Q: A lysine sits on a β-strand of this target, within reach of both an acidic side chain and an aromatic ring from the binder. The target is the small ribosomal subunit protein uS17 from bacteria, and the binder is a nanobody. What does this surface ask of its partner?
Target sequence: MVETVKLERGVRKTRQGQVVSKSGRKSIVVMTERRRVHPVYGKVIRETRKFHVHDESDEAQVGDMVRIVETRPLSRTKRWRLVERLGASKQTV
Starting nanobody: QVKLQESGGGLVQPGESLTLSCAVSVRGSVAFDAGWYRQAPGKQREMVASISIFDSTDYLDSVKGRFTVSRDNTKNTVKLQMNSLKPEDTAIYYCNAELYRPDRDENYWGQGTQVTVSS

A model of the two together, with the target as the first chain:
């Protein structure tokens, strides 16, 4: 029996975050938040990152929660594309 | 243009409540973190409460349990519920918003609303 090993290019990273602005046609900015415990002080800290994301359909709106995936560079800053709109972010009130 | 307009200040007696509101006027759609700061005469401005786009809140220790910050993104308003007010809470209260623009983050302040708690 011969085992076949597929050569795979790297695993594409995915993230979930909120659309915070639109940077142009088919271009959005998505922010993610991660909570962790500071290793020295023991306090909960928030870490945020911005991602410049391609939105092929141009349908994402500020406030949408979205899933994005890593892709080949589409511009100087866009290395992510929109995969799925998850709905509006829940807000206080 | 971006404008922040506070309202809801006034004169109250100790133990009473006030609700401050901040209307955030901006062209287009942009997400923002918001906060309330206060400044008493002769003192530095201090953060009182903040709320992020992810609904994470933070409070000045002396107001925890008495003040609650919230937001309504459909109306672009931020509110501060102030309960059990004390004379030490007397100050001008300012709304702050940090807008997450594509090229840079921008910070804006309102003109303030006076809160006076009689002694």

A: The lysine is the target's K50. Around it the target offers nonpolar V20, V29 and M31, polar Q18, S21, S23 and H52, and charged E33 and R46, mostly on strands. In the starting model, the binder's D105 forms a salt bridge with K50 and its Y100 packs against it. Binder numbering simply runs along the chain shown. Every structure and every binding outcome discussed here is computed; none is measured.

Q: Start with CDR1 of the binder. A31 is small and nonpolar. What does the replacement A31->E do?

A: It ranks far worse than the starting design, which stays the current lead. A31 packs on the target's V20 and pairs with it backbone to backbone. With E31 the model finds no placement it trusts, so there are no new contacts to read. A likely reason is that a larger, charged side chain suits a spot beside a valine poorly.

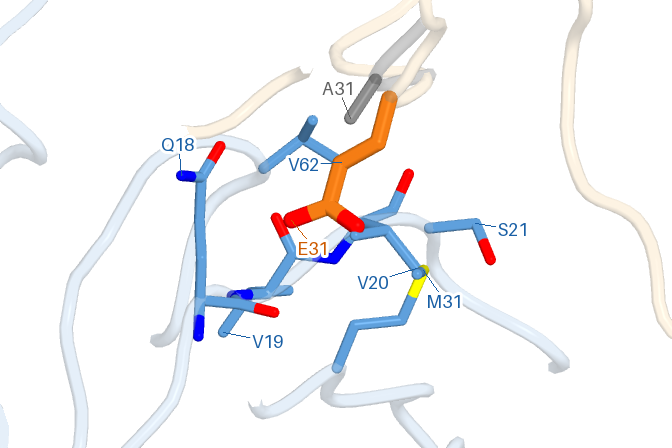
A31->E laid onto the earlier design's pose, with the old side chain gray, the new one orange and the target's Q18, V19, V20, S21, M31 and V62 blue. Dashes in these pictures mark polar contacts in a single prediction; a bond that most other predictions lack is treated as absent in the text.

Q: Now CDR3. Y100->W exchanges one aromatic residue for a bigger one. How does that variant fare?

A: It is strongly disfavored by the calculation, and the lead is unchanged. Y100 packs on the target's V20, M31 and K50, while its backbone hydrogen-bonds to S21. The pose with W100 is too uncertain to interpret. Since tryptophan is also aromatic, its extra bulk is the plausible problem.

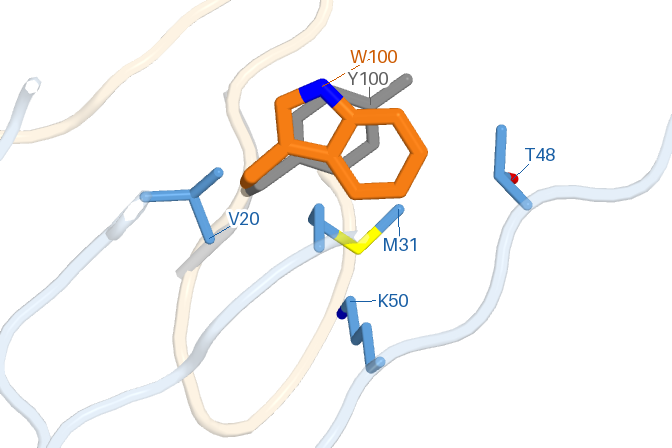
Y100->W, with the target's V20, M31, T48 and K50.

Q: In CDR2, what about D55->G, which removes a charged side chain altogether?

A: This variant ranks better, and G55 is carried forward in the current lead. D55 packs on the target's Q91, whereas G55 makes only slight contact with V93. Contacts gained can't explain the result, because there are hardly any. Perhaps little is lost, as the aspartate has no salt bridge here.

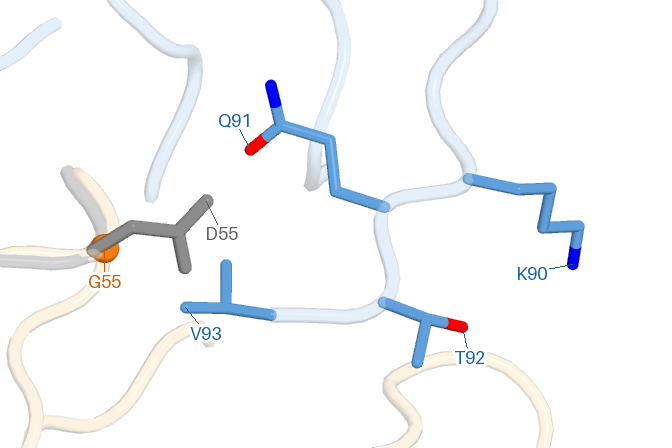
D55->G, with the target's K90, Q91, T92 and V93.

Q: On that lead, D103->Y puts an aromatic ring in CDR3 where an acid was. Better or worse?

A: Neither: it ranks about level, so D103 stays. D103 has no steady contact with the target, while Y103 packs on the target's S23 and H52. Elsewhere, the backbone of the binder's I53 gains a hydrogen bond to Q91. The contacts don't show why these additions bring no predicted benefit.

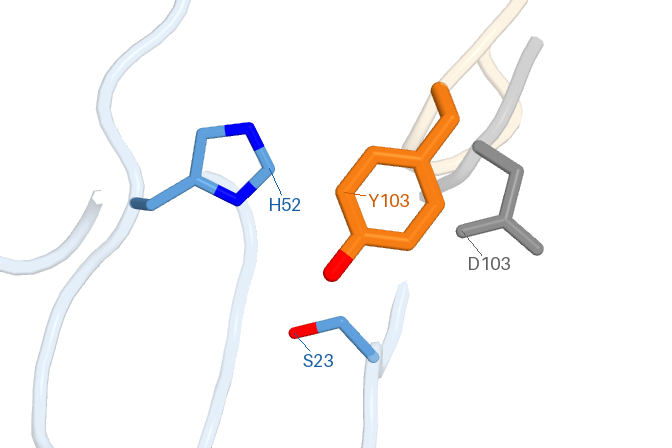
D103->Y, with the target's S23 and H52.

Q: P102 is next door in CDR3. What happens with P102->I, nonpolar for nonpolar?

A: The variant ranks far worse and is not kept. P102 packs on the target's S21, S23 and V29, but I102 yields no dependable pose. Being nonpolar is evidently not enough for the model; proline's rigid ring may matter, though no contacts are available to confirm it.

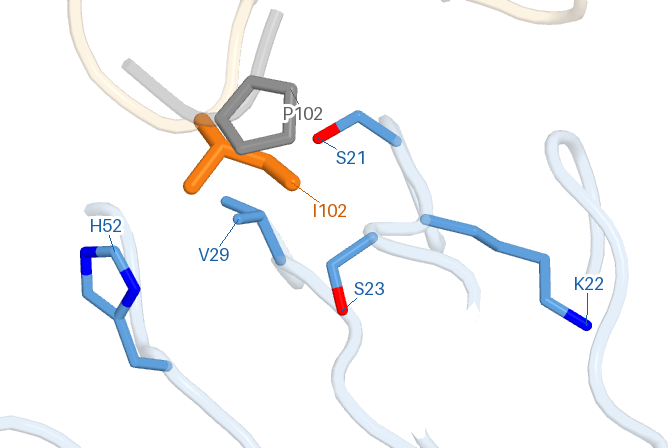
P102->I, with the target's S21, K22, S23, V29 and H52.

Q: Back to position 100. Y100->N swaps the ring for a small amide. What is the outcome?

A: The calculation disfavors it heavily, and Y100 remains. In the current lead Y100 packs on the target's V20 and M31, with its backbone bonded to S21. N100 leaves the model without a reliable arrangement. Asparagine has no aromatic ring to lay against those nonpolar side chains, which probably counts against it.

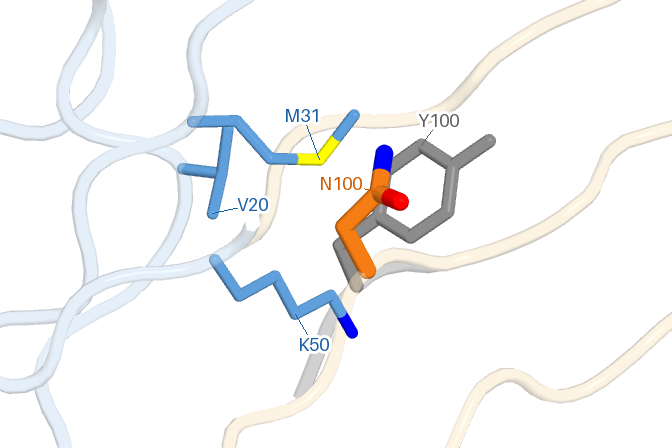
Y100->N, with the target's V20, M31 and K50.

Q: S56 in CDR2 is small and polar. How does S56->L rank?

A: Far worse, so S56 is retained. In this lead S56 only grazes the target's E33 and R46, and with L56 the predicted pose is not trustworthy. A plausible reading is that a nonpolar side chain has little to offer beside charged neighbours.

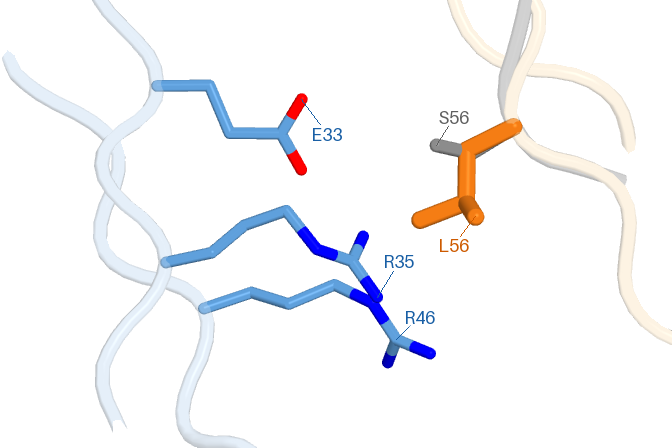
S56->L, with the target's E33, R35 and R46.

Q: And V30->F in CDR1, which enlarges a nonpolar side chain?

A: That replacement also ranks far worse, leaving the lead as it was. V30 lightly touches the target's V20, S21 and V62. F30 gives no pose worth reading. Phenylalanine keeps the nonpolar character, so its size is the likelier obstacle.

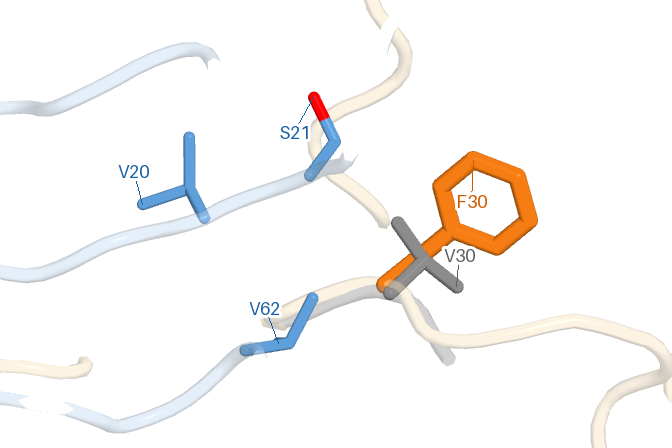
V30->F, with the target's V20, S21 and V62.

Q: I53->L in CDR2 keeps both size and nonpolar character. What does the model make of it?

A: It is disfavored by a wide margin, and I53 stays. I53 packs on the target's Q18 and M31, and its backbone hydrogen-bonds to Q18. For L53 the model reaches no convincing pose. The two side chains differ mainly in where they branch, so shape may matter, but the contacts don't settle it.

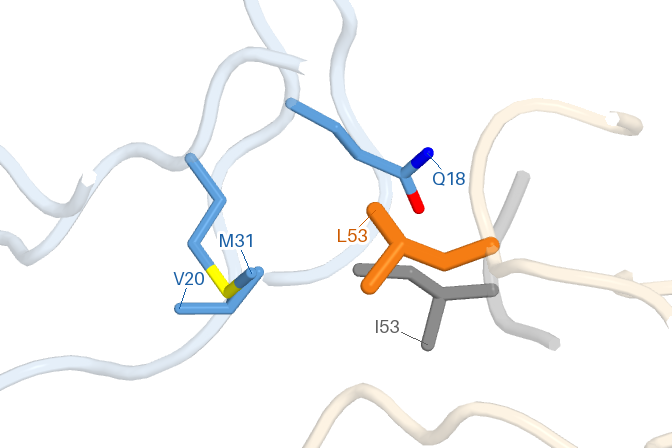
I53->L, with the target's Q18, V20 and M31.

Q: Take P102 again, this time as P102->G, the smallest and most flexible choice.

A: On this lead the variant ranks far worse. P102's packing on the target's S21, S23 and V29 has no readable counterpart, since the G102 pose is not reliable. Glycine lacks the proline ring altogether, which fits the idea that the ring is useful here.

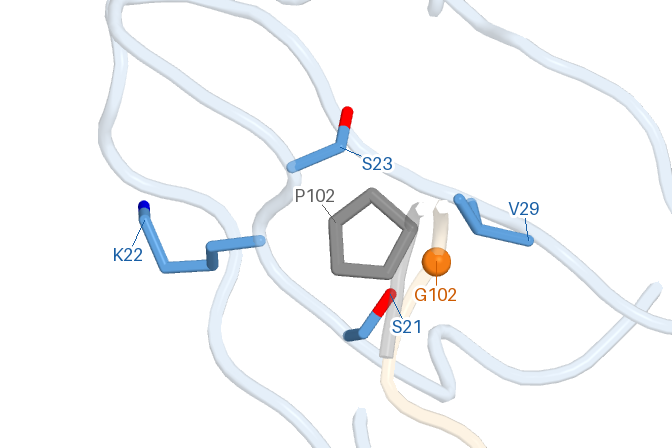
P102->G, with the target's S21, K22, S23 and V29.

Q: What about Y100->H, a smaller ring that is also more polar?

A: It ranks better, so the current lead now carries G55 and H100. H100 still packs on the target's V20 and M31, adds K50, and keeps the backbone hydrogen bond to S21. The binder's D58 also gains a salt bridge with R46. A compact aromatic ring seems to fit, though how much D58 contributes is unclear.

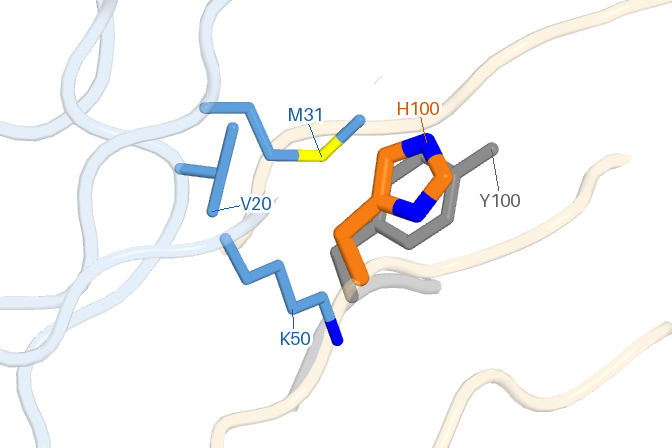
Y100->H, with the target's V20, M31 and K50.

Q: On this new lead, D105->Q removes a negative charge from CDR3 but stays polar. Does it matter?

A: Yes, it ranks worse, and D105 stays. D105 forms a salt bridge with the target's K50; Q105 hardly touches it. A neutral amide can't replace that charge pairing, which probably accounts for part of the drop. The salt bridge between the binder's D58 and R46 disappears too, so the loss can't be pinned on one contact.

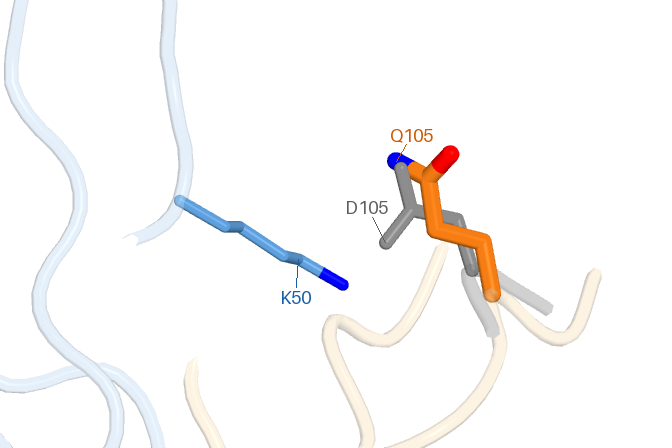
D105->Q, with the target's K50.

Q: Does P102->G behave differently now that H100 is in place?

A: It still ranks worse, and P102 is kept. This time the pose can be read: G102 loses the packing on the target's S21, S23 and V29, while its backbone hydrogen-bonds to S21 and K50. The binder's D103 gains a hydrogen bond to H52, but the R101 backbone loses its bond to K50. The new polar contacts apparently don't make up for the missing ring.

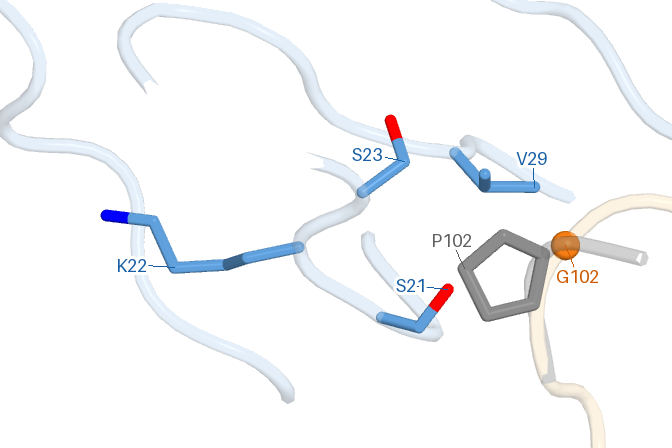
P102->G on the lead carrying H100, with the target's S21, K22, S23 and V29.

Q: I53->N puts a polar amide in CDR2. How does that compare with the lead?

A: The calculation disfavors it, so I53 remains. N53 keeps a hydrogen bond to the target's Q18 but no longer packs on M31, where an amide is a poorer match than a nonpolar side chain. Nearby, the binder's S52 gains a hydrogen bond to E33 and F54 packs on Q18, while S56 loses its packing on R46 and D58 its salt bridge there.

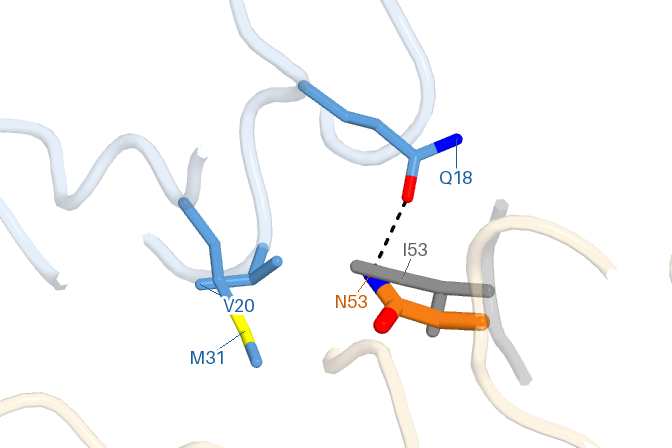
I53->N, with the target's Q18, V20 and M31.

Q: Now two replacements together, S56->R and D103->Y. What does the pair do?

A: The pair ranks better, and both join G55 and H100 in the current lead. S56 hydrogen-bonds to the target's E33, R35 and R46 and packs on R46. R56 instead forms a salt bridge with E33 and still packs on R46, despite the like charge close by. Y103 packs on S23 and H52, and the P102 backbone gains a hydrogen bond to H52. The opposite charge of E33 may favor arginine, but this variant can't divide the credit. D103->Y alone ranked about level, though on a lead that still had Y100.

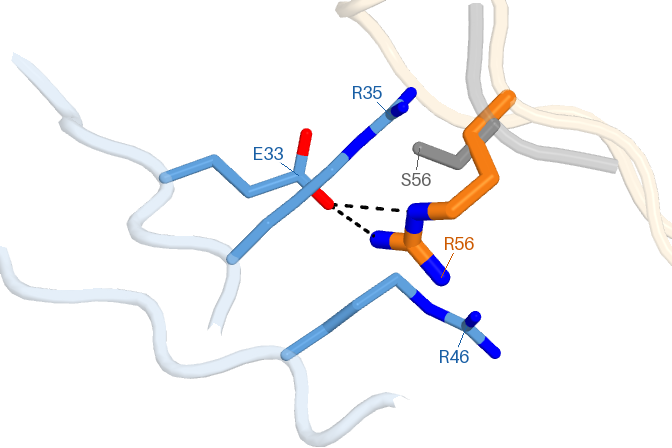
S56->R from the paired variant, with the target's E33, R35 and R46.

Q: With Y103 now beside it, what does P102->G do?

A: It ranks far worse, and the lead keeps P102. G102 loses the packing on the target's S21, S23 and V29 and the backbone bond to H52, gaining a backbone bond to K50. The binder's Y103 now packs on and hydrogen-bonds to T77. Those gains seem not to offset the lost proline contacts.

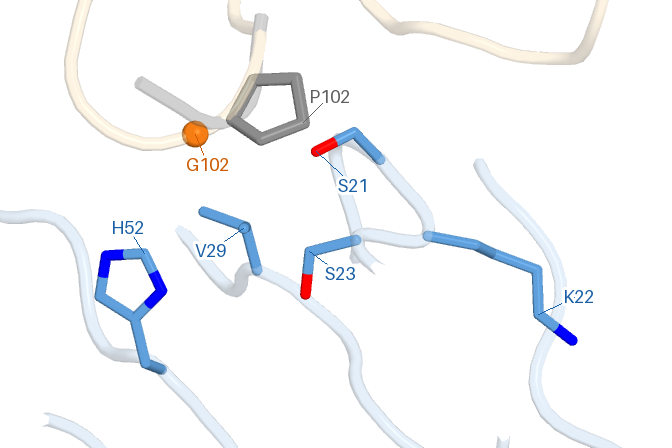
P102->G on the lead carrying R56 and Y103, with the target's S21, K22, S23, V29 and H52.

Q: Which design stands as the overall best, and how does it differ from the start?

A: It is the lead with D55->G, Y100->H, S56->R and D103->Y. It ranks far better than the starting design, and its predicted interface is held with moderate confidence.
Final nanobody: QVKLQESGGGLVQPGESLTLSCAVSVRGSVAFDAGWYRQAPGKQREMVASISIFGRTDYLDSVKGRFTVSRDNTKNTVKLQMNSLKPEDTAIYYCNAELHRPYRDENYWGQGTQVTVSS

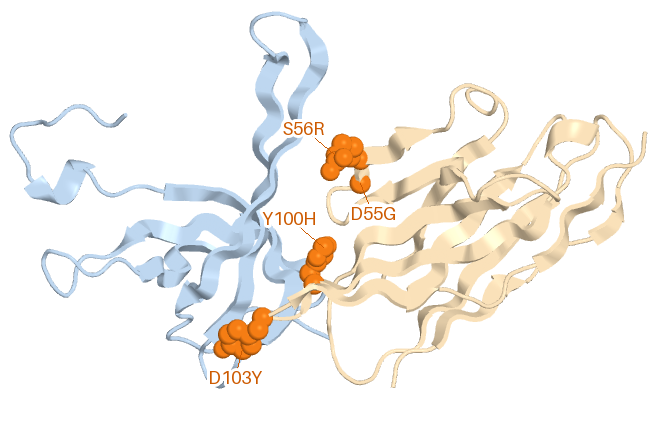
The whole final complex, with the target pale blue, the binder pale orange and the side chains that differ from the start shown as orange spheres.

Q: So what does this target want from a binder?

A: The predictions favor a compact aromatic ring at position 100, over the target's V20 and M31: histidine ranks above tyrosine, while tryptophan and asparagine fall far behind. They favor proline at 102, against S21, S23 and V29; glycine ranks lower on three different leads, and isoleucine fares badly too. Isoleucine suits 53, beside Q18 and M31, better than leucine or asparagine. An acid at 105 answers K50, and its neutral amide ranks lower.

In CDR1, it pays to keep A31 small and uncharged beside V20, and to avoid phenylalanine at 30. At 55, glycine is preferred to aspartate. Near E33 and R46, leucine at 56 is a poor choice; arginine there looks promising, but it was tested only together with Y103, so its own share remains open, as does the tyrosine's. More contacts alone are no guarantee of a better predicted rank.